# Side-chain changes in a minibinder against molybdopterin-guanine dinucleotide biosynthesis protein A

The starting design was a 65-residue minibinder, made of two helices joined by a loop. Its target was molybdopterin-guanine dinucleotide biosynthesis protein A from Actinomycetes, possibly a single domain of it.

Target sequence: MTAAIVVAGGRASRLGGADKAAVDIAGRPLVDHVYAALIGCSPVVAVGPDGLARPDVVVVREEPPFGGPVAAVAAALAVLGNADQTWLLACDLPRADRIVRRLDHEPLGDDDGVLLTDAAGRAQWLAGRYRVAALRGALAAIGDPDGASMRRLLRGLRLREVPDLDDASIDLDTPDDIRTYLSTIEGDAHE

Starting design: LARLIRETAAILEALEAEMERIRAENPDSFAGKGDDPPPAYLRTHAVYKRAWFYWRRLREEEARQ

The two are predicted to dock like this:
């Protein structure tokens, strides 16, 4: 049984604010593209504002907020239970189905995780699947998760890197990213 | 007590806005690409964390009344 953690990033605030995860992409909220890739995963835990909740998605929040992605992972792991492996995905991945499809064929074996690398060869830490016990051990080793980088969390783990040959791990971070992406899928539909 | 809660919440909101500004200026550091957060973010968050726990203690005090 594979769990899933979806990290919403710093757009959430205690007092409100714009929620990138709720931006409409091709007729549904961006985060729902990520959730659709995780059908069959249990539990699915999203870290961020309450608006991320769905009937089968539990929402948690790091305390205090804005501690970064490692603090978010720590909050999710506290409620993840006894799952052996978990997906770890950012909330802004419109092609998350391609990520899951590509990496589902990669059994972990003796490795602690598998993740995509982008065209420049850079690890996409929030586009992968990891052994839950390895993540918990890594968190214990770093101590304070606030302000820690994903690189620092994961540097001691045995990770298999898979090239993203299909631009599966593109993320939508800015209004320009969204406009560019929408133009790309509109052009594809006309071909 | 109510005034302190409101004043501390305003400070938290300002610090949240500053952290969001720093994130917007440093997208690679926060998009899972592995870079450490900028030092300005870490300094701002350290202040935010202290203020946030102070704010939470005030809320707990209010709830006991």

All structures and binding changes described here came from a computational model that assessed predicted interfaces, and none was measured.

The binder's second helix lay along the target loop from Glu63 to Gly67, presenting His45, Tyr48, Trp52 and Phe53, with salt bridges from Lys49 and Arg56 on either side. Its first helix met target Arg14, Leu15 and Phe66, and its connecting loop reached target Trp125, Ser149 and Arg151. Each mutant was built from, and compared with, the best design so far, called the incumbent.

## Gly32 to Trp

Changing Gly32 to Trp left computed binding about the same. The glycine, in the binder's loop, had formed a backbone hydrogen bond with target Trp125. Tryptophan instead packed against target Pro69 and Leu126, while binder Glu20 lost contact with target Phe66. Gains and losses may have cancelled, and the change was not kept.

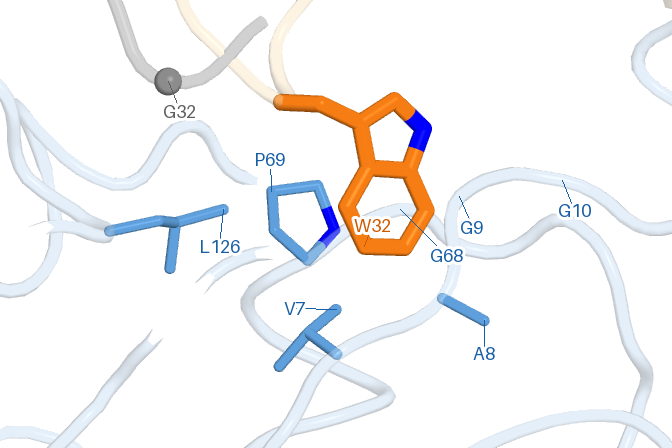
Gly32 to Trp near target Pro69 and Leu126, with the old side chain gray, the new one orange and target residues blue. Dashes in these pictures mark polar contacts in a single prediction; some don't hold up in repeat predictions, and the text doesn't count them.

## Glu13 to Ile

Predicted affinity hardly moved when Glu13 became Ile. This first-helix position lost its contact with target Leu15, while binder Phe30 settled against target Gly68 and Pro69. A greasier side chain brought no apparent advantage, so glutamate stayed.

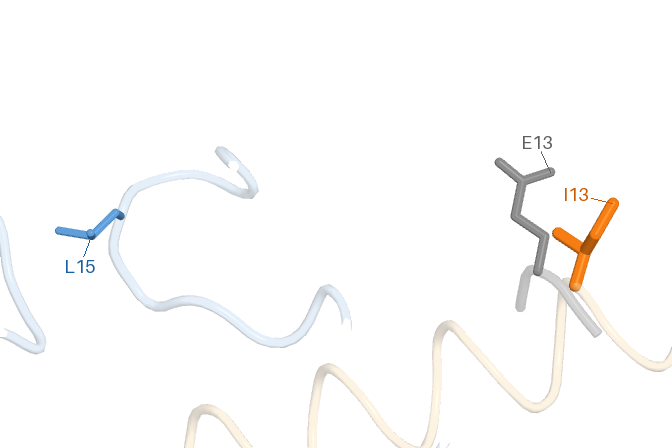
Glu13 to Ile beside target Leu15.

## Ala9 to Asn, Arg23 to Tyr, Lys49 to Pro and Phe53 to Pro

Together, these changes sharply decreased predicted affinity, and no reliable complex emerged. Lys49 had formed salt bridges with target Asp144 and Asp146, and both it and Phe53 had rested on target Pro64. Proline lacks the amide hydrogen that a helix needs, so the second helix may have been disrupted, although the first-helix changes could also have contributed.

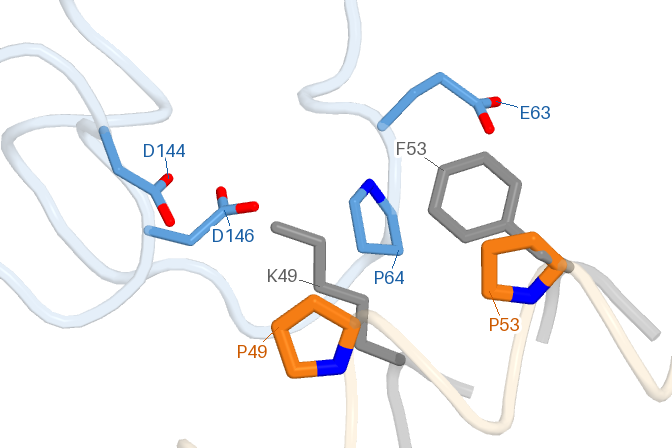
Lys49 to Pro and Phe53 to Pro near target Glu63, Pro64, Asp144 and Asp146.

## Glu13 to Asp, Glu16 to Ser, Tyr48 to Arg and Phe53 to Ile

This mutant was expected to be a much weaker binder, and its placement was uncertain. Glu16, Tyr48 and Phe53 had all helped cover the target's Pro64, Pro65 and Phe66. Removing two aromatic rings from that nonpolar patch was a plausible cause, but no change was isolated.

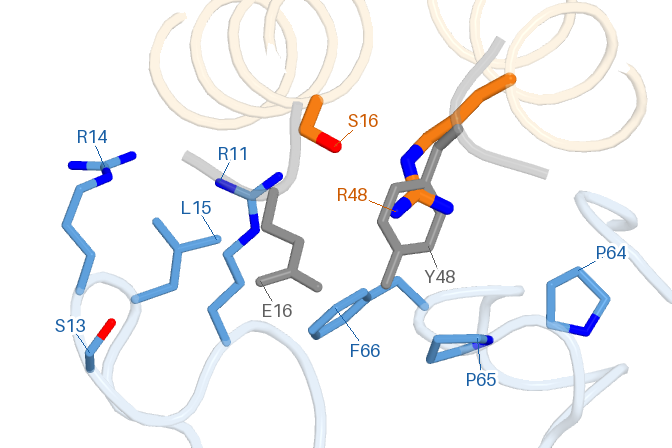
Tyr48 to Arg and Glu16 to Ser near target Arg14, Pro64, Pro65 and Phe66.

## Tyr48 to Glu

With only Tyr48 changed to Glu, computed binding went down steeply, and the model could not dock the binder with confidence. The tyrosine had spanned target Pro64, Pro65 and Phe66. Aromatic faces stack well against proline rings, whereas a carboxylate is costly to bury and probably could not replace that packing.

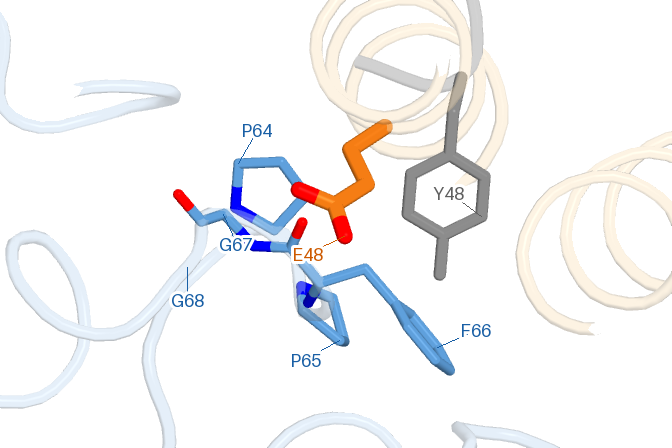
Tyr48 to Glu, laid onto the earlier pose beside target Pro64, Pro65 and Phe66.

## Leu12 to Val, Arg23 to Phe, Ala31 to Ile and Trp52 to Tyr

The combination was expected to reduce affinity. The shorter Val12 no longer reached target Arg14. Tyr52 preserved the tryptophan's packing on target Glu63 to Pro65 and added a hydrogen bond to Glu63, while Phe23 met target Arg11 and Ile31 met target Pro69. The new contacts evidently did not offset whatever was lost, and the incumbent stood.

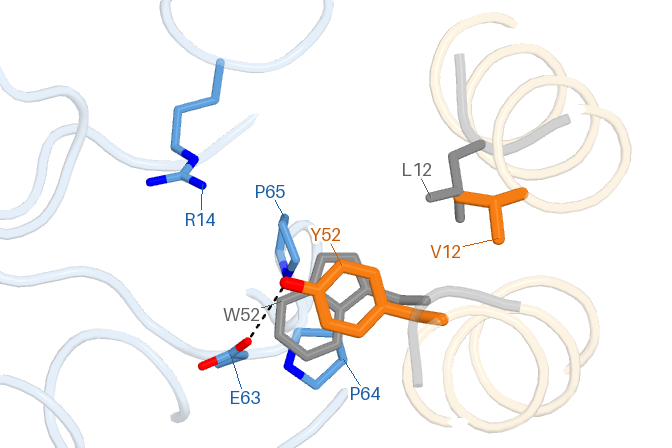
Trp52 to Tyr and Leu12 to Val near target Arg14, Glu63, Pro64 and Pro65.

## Glu13 to Leu, Arg23 to Glu, Tyr48 to Phe and Arg56 to Leu

Predicted affinity decreased greatly for this mutant. Leu56 could not maintain the arginine's salt bridge with target Glu63, Leu13 left target Leu15, and binder His45 lost its hydrogen bond to target Gly67. Glu23 gained a salt bridge with target Arg11, and Phe48 packed against the same residues as tyrosine had. The lost polar contacts may have mattered, but the cause remained unresolved.

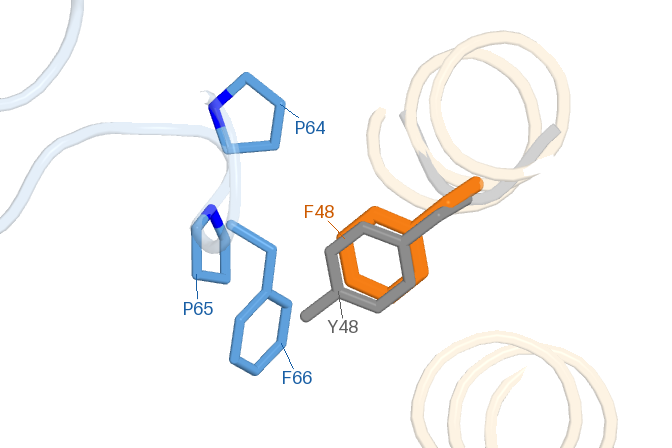
Tyr48 to Phe against target Pro64, Pro65 and Phe66.

## Met19 to Arg, Glu20 to Arg, Asp35 to Pro and Tyr48 to Phe

Computed binding went far down with this set, which gave no trustworthy binding geometry. Met19 and Glu20 had leaned on target Phe66, Glu20 had also bonded to the backbone of target Arg11, and Asp35 had paired with target Arg151. Trading acids for positive charge beside an arginine-rich surface may have been costly, as may the change at position 48.

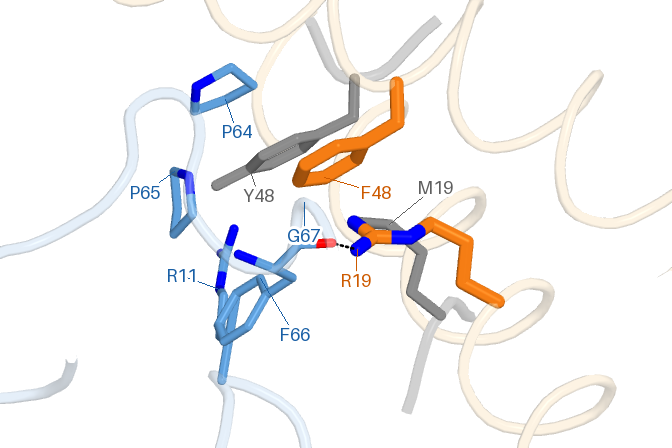
Tyr48 to Phe and Met19 to Arg near target Arg11, Pro64, Pro65 and Phe66.

## Pro37 to Ile

Replacing Pro37 with Ile was expected to enhance affinity. The proline, in the binder's loop, had only grazed target Gly147, whereas isoleucine packed against it. Glycine leaves its backbone exposed, and the branched side chain probably covered that surface better. This mutant became the incumbent.

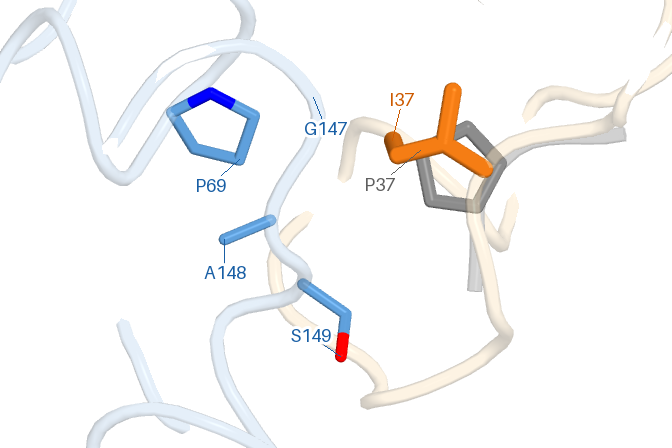
Pro37 to Ile near target Pro69, Gly147, Ala148 and Ser149.

## Arg23 to Gln

Predicted affinity increased when Arg23, in the first helix, became Gln. Arginine had brushed target Gly9, and glutamine merely brushed target Phe66, so direct contacts did not explain the gain. Removing a positive charge near the target's arginines may have helped. Gln23 joined Ile37 in the incumbent.

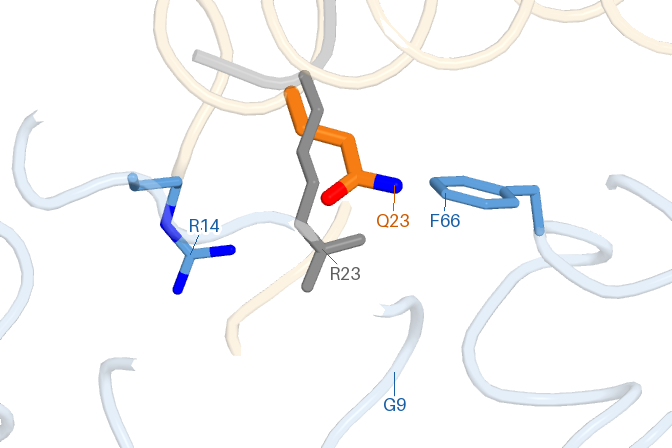
Arg23 to Gln near target Gly9, Arg14 and Phe66.

## Phe30 to Leu, Tyr41 to Arg, Tyr48 to Gly and Arg56 to Lys

A far weaker binder was expected from these changes, and no dependable complex was found. Tyr41 had hydrogen-bonded to the backbone of target Phe66, and Arg56 had paired with target Glu63. Glycine at position 48 removed the ring covering the target's prolines and may have loosened the helix, though its share of the loss was unknown.

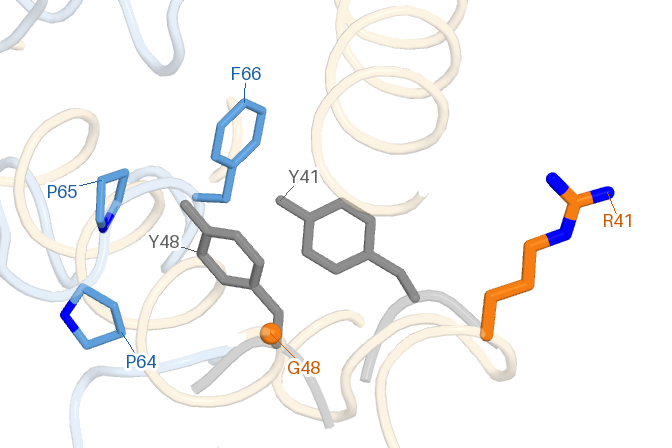
Tyr41 to Arg and Tyr48 to Gly, laid onto the earlier pose near target Pro64, Pro65 and Phe66.

## Tyr48 to Phe

On its own, Tyr48 to Phe sent computed binding sharply down. The ring stayed on target Pro65 and Phe66 but left Pro64. Binder Glu20 also left target Phe66, and binder Lys33 exchanged its contacts with target Arg122 and Trp125 for a salt bridge to Asp171.

The hydroxyl seemed to matter, although it had no identified hydrogen bond to the target. Lost Pro64 packing was at best a partial explanation, since an earlier Phe48 mutant had kept that contact and also fared poorly.

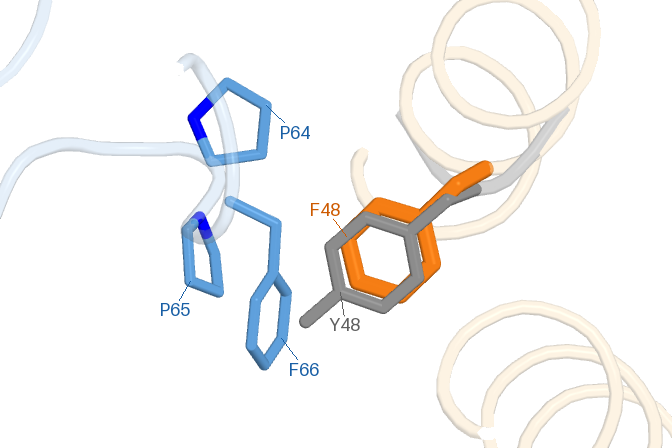
Tyr48 to Phe beside target Pro64, Pro65 and Phe66.

## His45 to Ile

His45 to Ile was expected to reduce affinity severely. Histidine had hydrogen-bonded to the backbone of target Pro65 and Phe66 and packed against Phe66, Gly67 and Asp146. Isoleucine retained only the Phe66 packing, and binder Lys33 again lost its previous contacts. A branched side chain perhaps fitted poorly where a flat ring had lain.

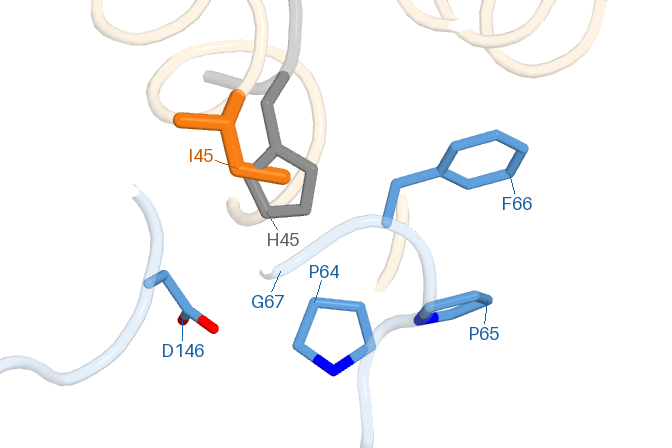
His45 to Ile among target Pro65, Phe66, Gly67 and Asp146.

## Ile22 to Leu

Exchanging Ile22 for Leu made little difference to predicted affinity. Neither side chain made a lasting contact with the target from this first-helix position, and isoleucine was retained.

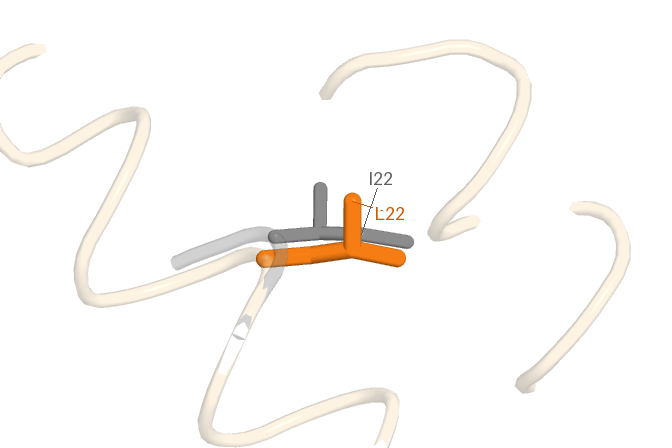
Ile22 to Leu, with no target residue close enough to draw.

## Tyr41 to Leu, Leu42 to Tyr, His45 to Met and Arg56 to His

Predicted affinity decreased steeply, leaving the binder's position in doubt. The changes removed the groups with which Tyr41 and His45 had bonded to the target backbone, and shortened the partner of target Glu63. They also put a bulkier residue where Leu42 had met target Gly147. Any of these could have contributed.

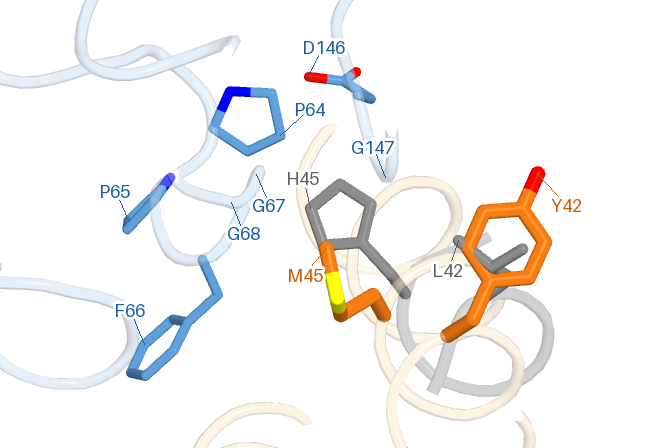
His45 to Met and Leu42 to Tyr near target Phe66, Gly67, Asp146 and Gly147.

## Ala31 to Ser, Asp36 to Glu, Pro39 to Glu and His45 to Phe

Computed binding went up with this combination, and all its changes entered the incumbent. Phe45 gave up histidine's hydrogen bonds but kept the packing on target Phe66, Gly67 and Asp146 and extended it to Pro64. Glu36 kept the aspartate's salt bridge with target Arg151 and added a hydrogen bond to Ser149. Ser31 touched the target only lightly, and Glu39 made no persistent contact.

No single change could be credited. Set beside the Ile45 mutant, however, the result suggested that a flat ring mattered more at position 45 than hydrogen bonding did.

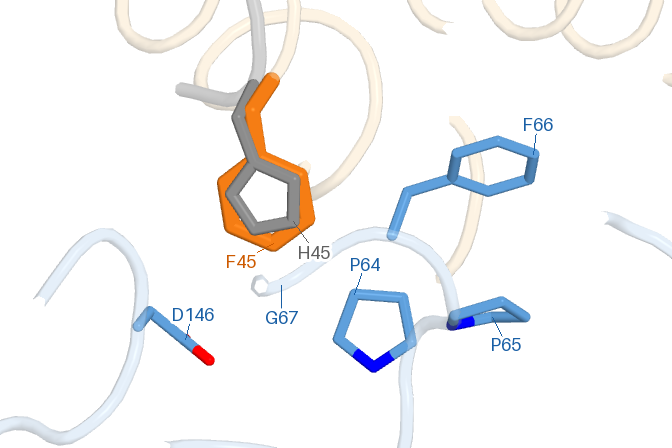
His45 to Phe among target Pro64, Phe66, Gly67 and Asp146.

## Gly34 to Ile, Glu36 to Met, Tyr48 to Phe and Trp52 to Phe

These changes were expected to weaken binding greatly, and the model found no convincing arrangement. Met36 could not form a salt bridge with target Arg151, Ile34 added bulk to the loop nearby, and Phe52 offered a smaller ring to target Glu63, Pro64 and Pro65. The mutant also carried Phe48, already unfavorable alone, so the other changes could not be judged separately.

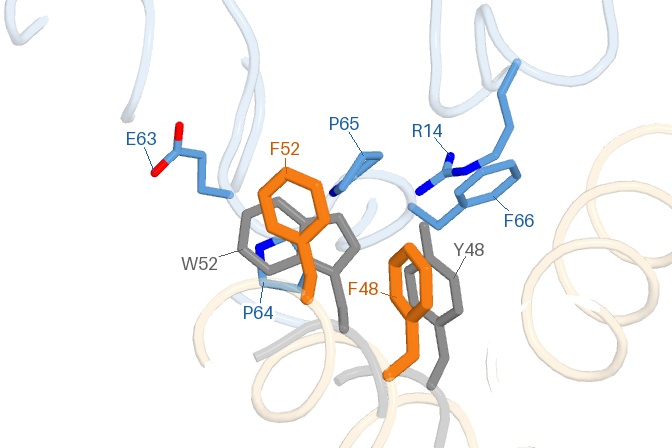
Tyr48 to Phe and Trp52 to Phe, laid onto the earlier pose near target Glu63 to Phe66.

## The resulting design and the target's preferences

The best design carried Arg23 to Gln, Ala31 to Ser, Asp36 to Glu, Pro37 to Ile, Pro39 to Glu and His45 to Phe. Its interface was modelled with confidence, and it was expected to be a much stronger binder than the starting design.

Final design: LARLIRETAAILEALEAEMERIQAENPDSFSGKGDEIPEAYLRTFAVYKRAWFYWRRLREEEARQ

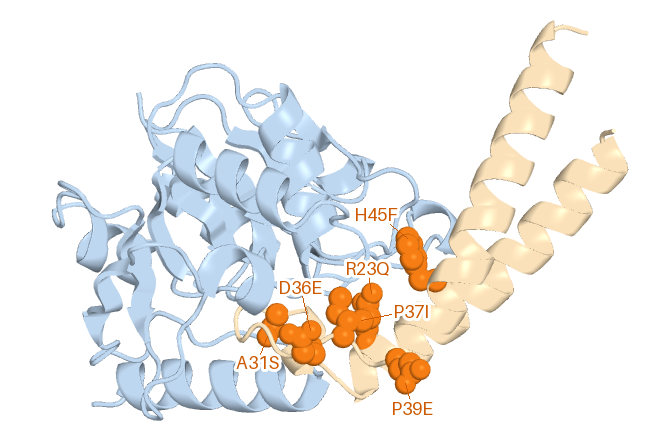
The final complex, with the target pale blue, the binder pale orange and side chains that differ from the start shown as orange spheres.

The predictions favored an aromatic face against target Pro64, Pro65 and Phe66, built from binder Phe45, Tyr48, Trp52 and Phe53 and supported by Met19 and Tyr41. The evidence was clearest for tyrosine at position 48 and also pointed to a flat ring at position 45. Isoleucine at position 37 was favored over target Gly147, beside binder Leu42, and glutamine was preferred to arginine at position 23.

Around this core, the best model matched opposite charges, although these pairs were not tested singly. Binder Lys49 and Arg56 met target Asp146 and Glu63, while binder Glu16, Asp28 and Glu36 met target Arg14, Arg122 and Arg151. The predictions argued against replacing Tyr48, even with phenylalanine, and against isoleucine at position 45. Less directly, they discouraged prolines in the middle of the second helix, added positive charge facing the target's arginines, and the loss of salt bridges around the aromatic face.